# Mutating a minibinder against Gloeobacter Gsl3197

An arginine on a helix of the Gloeobacter protein Gsl3197 was the most distinctive residue of this site, offering the binder a salt bridge, a hydrogen bond and a packing surface all at once. The structures and binding changes below were all computed, with none measured in the lab.

Target sequence: MQIETLVRGVFFDKATGQALISGTWVVQNKHTIQERRYVFVTDDERQFPAGLVEESAGFRTQIQLVALNLARDCDCSELWFRPI

Starting 93-residue minibinder: DEWEVAVNRRDVPEILEDVVDELQRVVIRLLKRSDDEKIRKVLEILLDMLRYIADIIKEVAGRSDDGRDGVLDELLDQVNELIELIDKVAESQ

This is the structural model for those sequences.
């Protein structure tokens, strides 16, 4: 399995501006380029998998799924991901 | 910028629909590649489950009652579980 680093960033509670979790989006290449899996790896090494994505699919949906899970976990109504 | 993404929890049905659509495409792609009959049967079951969940999301998205958020929370759990199952099947190929 090969890992590509894409972008480092932070999820914030948008209402308060509080930084909730920082980490890095990576791509895991399992066997072929069309089987790419986007994963957010936190600084404490937790992984938030997003679905497998066709090469043409947007990365935005993957960030949105992780954001939904974090918003529920943190009981936040709105989250923002920003690169650093 | 494309990397800056904001998510409001009121948009859960819309986001879940997008995720389920992507998962359906992934499962269809895996079906086209697989020549193992048992794996194909598992993938067909996963595709049926994804279609069922998509239907429930659409039904719930039109609601404004107190049960809506509870159902969406359960659907998010089911989507997370299906992602893990699909990933395991993809790894078995």
């Amino acid at each position: 399995m090969q890992i590509e680093t894409l972008v480092r960033g932070v999820f914030f509670d948008k209402a308060t501006g509080q930084a909730l979790i920082s980490g890095t989006w990576v791509v895991q290449n399992k066997h072929t380029i069309q089987e790419r899996r986007y994963v957010f790896v936190t600084d404490d090494e937790r992984q938030f998998p997003a679905g497998l994505v066709e090469e043409s699919a947007g990365f935005r949906t993957q960030i949105q799924l992780v954001a939904l899970n974090l918003a529920r976990d943190c009981d936040c109504s709105e989250l923002w991901f920003r690169p650093i | 910028d494309e990397w800056e993404v904001a998510v409001n929890r009121r948009d859960v049905p819309e986001i879940l629909e997008d995720v389920v659509d992507e998962l359906q495409r992934v499962v269809i792609r895996l079906l086209k590649r697989s020549d193992d009959e048992k794996i194909r049967k598992v993938l067909e079951i996963l595709l049926d489950m994804l279609r069922y969940i998509a239907d429930i999301i659409k039904e719930v998205a039109g609601r404004s009652d107190d049960g809506r958020d509870g159902v969406l929370d359960e659907l998010l759990d089911q989507v997370n579980e299906l992602i893990e199952l699909i990933d395991k099947v993809a790894e078995s190929q």

That arginine, target Arg72, met binder Arg9, Asp73, Leu76 and Asp77. Nearby, binder Val5, Val7 and Arg9 made backbone hydrogen bonds with target Phe81, Leu79 and Ser77, pairing along the edge of a strand. The binder's first helix crossed target Leu68 and Leu65 and continued toward Glu35 and Glu54.

## Trp3Thr/Lys41Asp

In the binder's N-terminal loop, Trp3 lay against target Leu6, Val7, Phe59, Ile63 and Pro83, while Lys41 in the second helix had no lasting target contact. Predicted binding was improved, and this mutant became the running best.

Thr3 touched only Phe59, but binder Val26 gained packing with target Val53, and binder Arg29 with Glu35. A smaller loop residue may have let the first helix settle, although Asp41 could also have contributed.

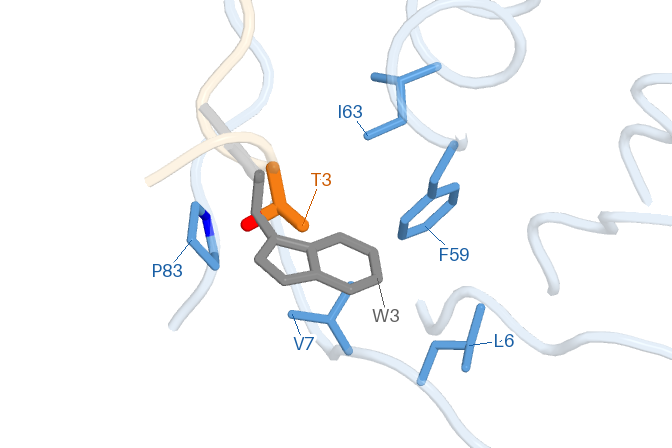
Trp3Thr beside target Leu6, Val7, Phe59, Ile63 and Pro83, with the old side chain gray, the new one orange and target residues blue. Dashes in these pictures mark polar contacts in a single prediction; only those that persist from model to model count as bonds in the text.

## Thr3Val/Arg33Ile

Binder Thr3 rested on target Phe59, and Arg33 in the first helix touched Ile33 and formed a salt bridge with Glu35. The pair was predicted to destabilize the complex severely.

Val3 moved over to target Phe12, Trp80 and Arg82, Ile33 found no steady partner, and binder Arg29 lost its bridge to Glu54. Either the relocated loop or the weaker charge pairing could explain the drop.

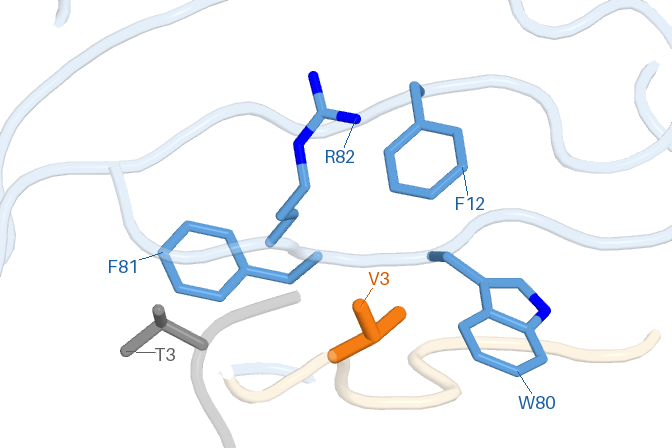
Thr3Val near target Phe12, Trp80, Phe81 and Arg82, with the old binder overlaid on the new pose.

## Val5Ile/Leu76Pro

Val5 in the binder's strand sat against target Arg60 and Ile63, and Leu76 in its third helix against Asn69 and Arg72. This mutant was a far poorer predicted binder.

It could not be placed reliably on the target. Proline lacks the amide hydrogen a helix needs, making it the likelier culprit, though crowding by Ile5 was also possible.

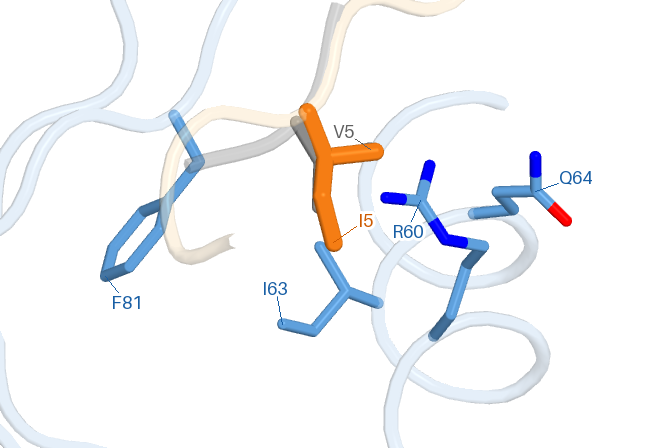
Val5Ile with target Arg60, Ile63, Gln64 and Phe81.

## Asn8Ala/Ala90Val

Binder Asn8, in the strand, leaned on target Glu78, while Ala90 in the third helix just grazed Leu52. Predicted affinity was much lower.

Ala8 still reached Glu78 and Val90 made no steady contact, but the binder shifted and its Arg9 came away from target Ala71 and Arg72. That rearrangement probably mattered, whichever mutation caused it.

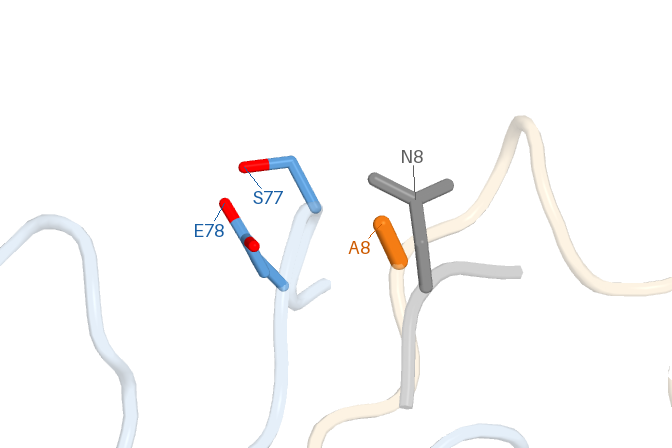
Asn8Ala next to target Ser77 and Glu78.

## Val19Ile/Glu22His

On the binder's first helix, Val19 touched target Leu65, while Glu22 lay against Ala57 and Thr61 and hydrogen-bonded to Thr61 and Gln62. Together the mutations were predicted to be harmful.

Ile19 stayed on Leu65, and His22 kept only Ala57. The bulkier isoleucine may have hindered how histidine sat one turn away, but their effects could not be separated.

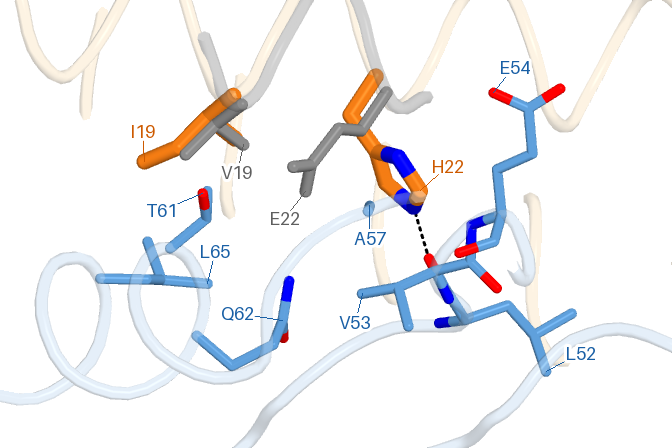
Val19Ile/Glu22His among target residues including Val53, Ala57, Thr61, Gln62 and Leu65.

## Arg9Leu/Asp18Ala

At the start of the first helix, binder Arg9 stretched along target Ala71, Arg72 and Ser77 and paired with Asp75. Binder Asp18 only brushed Thr61. Predicted binding was reduced.

Leu9 retained the backbone bond to Ser77 and some packing, but lost Arg72 and Asp75, while Ala18 still brushed Thr61. Leucine can mimic arginine's nonpolar stem but not its charge, a plausible source of the loss.

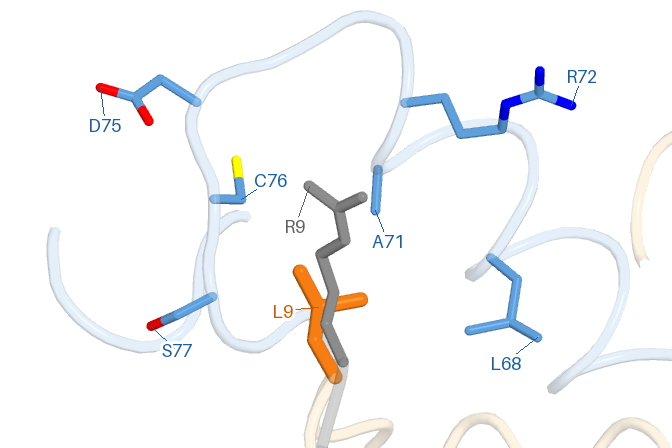
Arg9Leu facing target Ala71, Arg72, Asp75 and Ser77.

## Thr3Trp/Arg29His

Binder Thr3, on target Phe59, reverted to tryptophan, and histidine replaced Arg29, which bridged from the first helix to Glu35 and Glu54. The combination was predicted to be very harmful.

In a shifted pose, Trp3 met target Phe59, Phe81 and Pro83, and His29 hydrogen-bonded to Glu35 and Glu55. A mostly neutral histidine was probably a weak substitute on this acidic patch, though the tryptophan may have shared the blame.

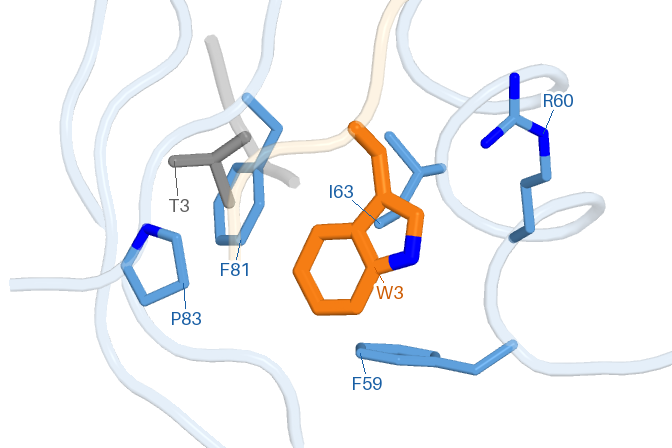
Thr3Trp near target Phe59, Phe81 and Pro83, with the old binder superimposed on the new pose.

## Asn8Leu/Ala90Gly

Binder Asn8 contacted target Glu78, and Ala90 lay at the fringe of Leu52. The result was a poorer predicted binder.

Leu8 kept the Glu78 contact, and the Gly90 backbone hydrogen-bonded to target His31. However, binder Thr3 left Phe59 and binder Arg9 left Ala71 and Arg72, losses that apparently outweighed the new contacts.

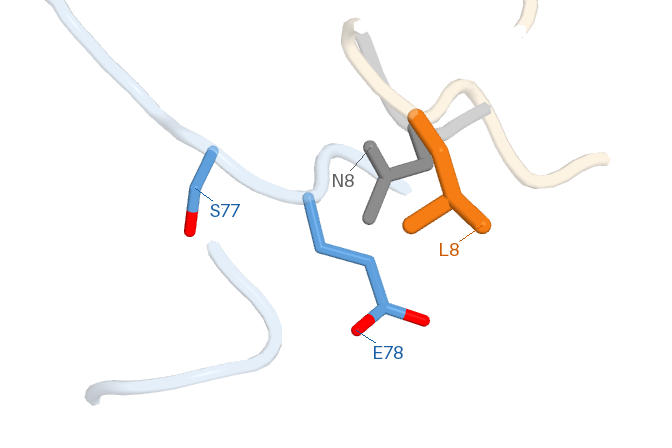
Asn8Leu alongside target Ser77 and Glu78.

## Glu22Met/Asp73Trp

Binder Glu22 hydrogen-bonded to target Thr61 and Gln62, and Asp73 in the third helix bonded to Arg72 through its backbone. Predicted binding was sharply reduced.

No trustworthy pose emerged, so contacts could not explain the result. One possibility is that tryptophan was too bulky beside target Arg72.

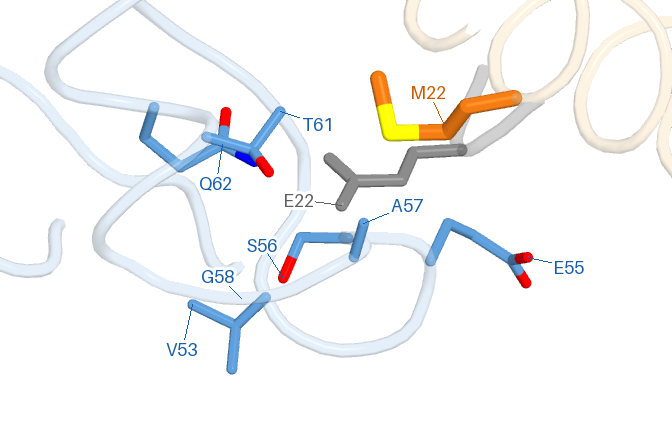
Glu22Met with target Val53, Ala57, Thr61 and Gln62.

## Asp1Tyr/Glu4Arg

In the binder's loop, Asp1 skimmed target Pro83, while Glu4 hydrogen-bonded to Trp80 and formed a salt bridge with Arg82. These mutations were predicted to destabilize the complex.

Tyr1 had no stable partner, and Arg4 kept only packing against Trp80. Reversing the charge next to target Arg82 likely replaced attraction with repulsion.

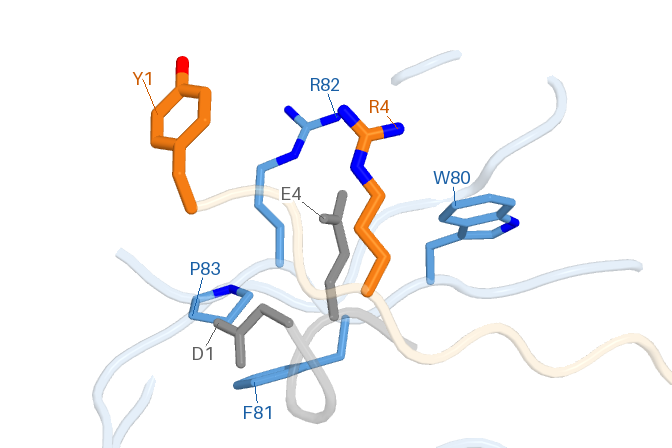
Asp1Tyr/Glu4Arg by target Trp80, Phe81, Arg82 and Pro83.

## Glu2Trp/Arg29Gln

Glu2 in the binder's loop scarcely reached target Arg60, whereas Arg29 paired with Glu35 and Glu54. Predicted affinity was far lower.

The modelled complex was too uncertain to interpret. Removing a positive charge from the acidic patch was a reasonable suspect, as with Arg29His, but neither mutation was tested alone.

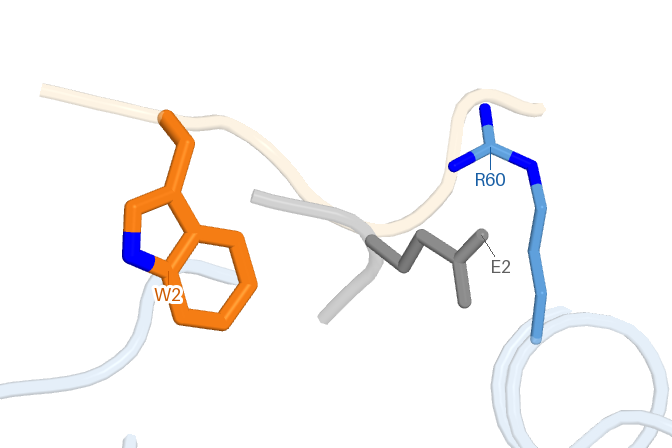
Glu2Trp near target Arg60, with the mutant laid onto the earlier design's pose.

## Asp1Asn/Glu22Lys

Binder Asp1 made glancing contact with target Pro83, and Glu22 engaged Ala57, Thr61 and Gln62. Predicted binding was essentially unchanged, and the mutations were not kept.

Asn1 had no steady contact. Lys22 lay against Thr61 without the old hydrogen bonds, while binder Asp18 gained one to Thr61. The glutamate's bonds therefore seemed replaceable.

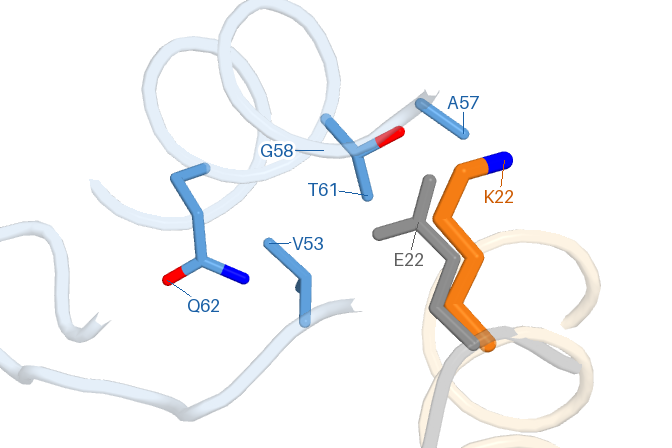
Glu22Lys beside target Ala57, Thr61 and Gln62.

## Glu22His/Ile56Leu

Binder Glu22, with its bonds to target Thr61 and Gln62, was now mutated along with Ile56, a second-helix residue with no steady target contact. Predicted affinity was higher, making this the new running best.

His22 nestled against target Val53 and Thr61, binder Glu91 gained packing with Lys30, and Leu56 stayed off the interface. Histidine had sat differently and fared worse alongside Val19Ile, so its fit may depend on its neighbors, or Leu56 may have helped from within the binder.

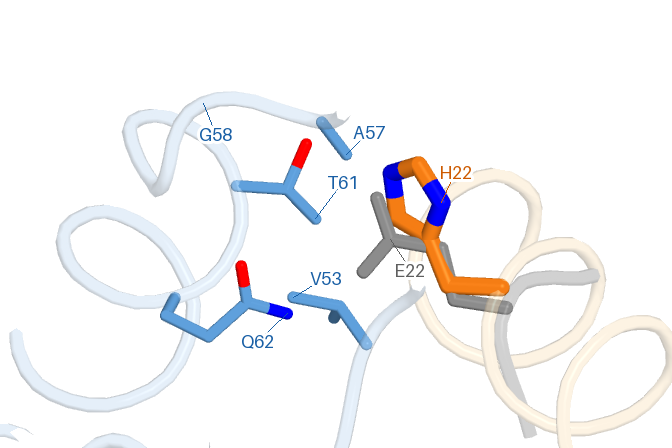
Glu22His with target Val53, Ala57, Gly58, Thr61 and Gln62.

## Asp48Glu/Met49Val

Neither Asp48 nor Met49, both in the binder's second helix, touched the target consistently. The pair was predicted to be harmless, but was not carried forward.

The new side chains also stayed clear of the target, which probably explains the lack of effect.

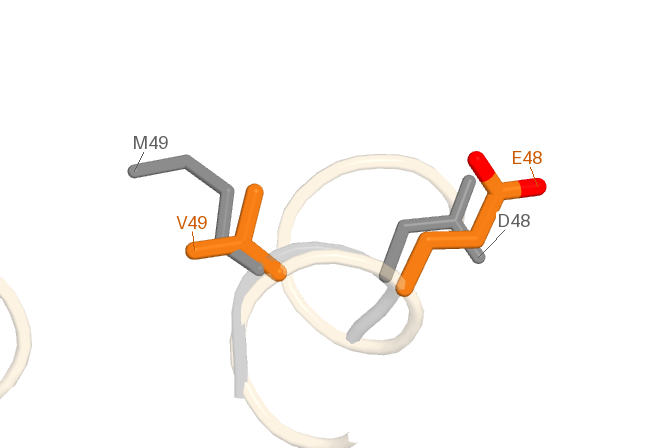
Asp48Glu/Met49Val, with no target residue near enough to draw.

## Arg9Lys/Val26Gln

Binder Arg9 spanned target Ala71, Arg72, Asp75 and Ser77, and Val26, farther along the first helix, sat on Glu35, Leu52 and Val53. This mutant was a much poorer predicted binder.

Lys9 preserved the salt bridge and backbone bond but lost Ala71 and Arg72. Gln26 held only Val53, which binder His22 no longer touched. Charge alone may not have sufficed at position 9, and a polar amide may have suited the nonpolar Leu52 and Val53 poorly.

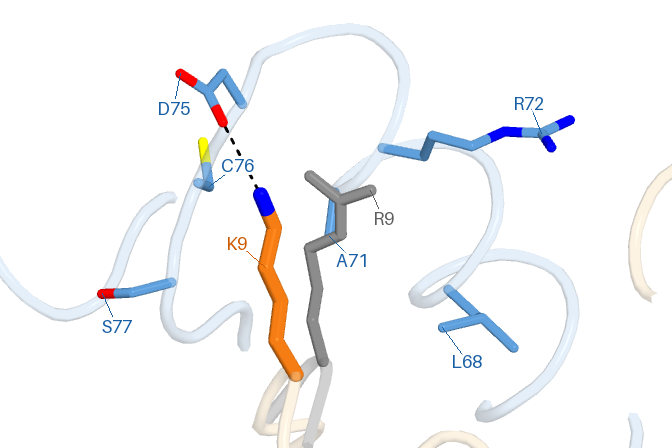
Arg9Lys against target Ala71, Arg72, Asp75 and Ser77.

## Asn8Lys/Leu76Glu

Binder Asn8 adjoined target Glu78, and Leu76 rested on Asn69 and Arg72. The mutations were predicted to destabilize the complex greatly.

There was no dependable pose to inspect. Putting a carboxylate where leucine had packed could carry a desolvation cost, although the other mutants that replaced Asn8 had also lost ground.

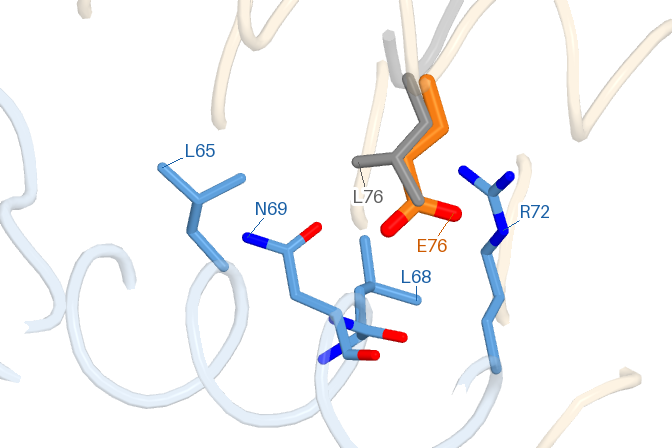
Leu76Glu near target Leu65, Leu68, Asn69 and Arg72.

## The final design and what the target favors

The overall best carried Trp3Thr/Glu22His/Lys41Asp/Ile56Leu. It was a far better predicted binder than the start, with a confidently modelled interface.

Final sequence: DETEVAVNRRDVPEILEDVVDHLQRVVIRLLKRSDDEKIRDVLEILLDMLRYIADLIKEVAGRSDDGRDGVLDELLDQVNELIELIDKVAESQ

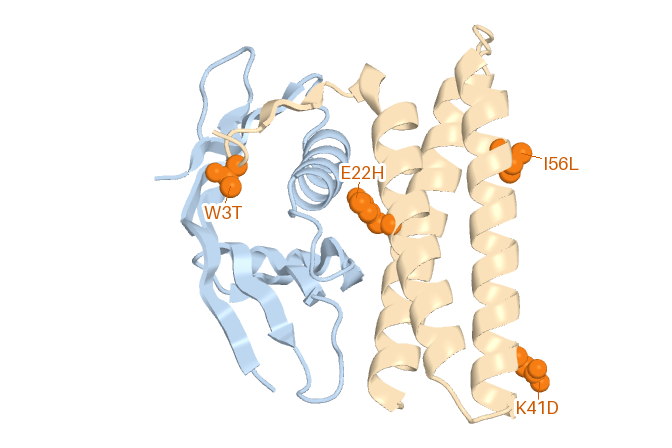
The final complex, with the target pale blue, the binder pale orange and side chains that differ from the start as orange spheres.

Because mutations came in pairs, the preferences of single positions remained inferences. The predictions favored a binder strand paired with the target's strand, with Val5 and Val7 against the adjacent helix and nonpolar Val12, Ile15 and Val19 covering target Leu68 and Leu65. They also favored nonpolar Val26 on target Leu52 and Val53, and Leu76 beside target Arg72. Around that core they preferred complementary charges: binder Glu4 for target Arg82, Arg9 for Asp75 and its neighbors, and Arg29 and Arg33 for the patch around Glu35.

The best combination had a small threonine at binder position 3, asparagine at 8 and histidine at 22, although position 22 also tolerated lysine and the second helix accepted several changes. The predictions argued against removing or reversing those complementary charges, swapping Arg9 for lysine, making position 26 polar, or placing proline, a bulky ring or a buried charge in the third helix where it met target Arg72.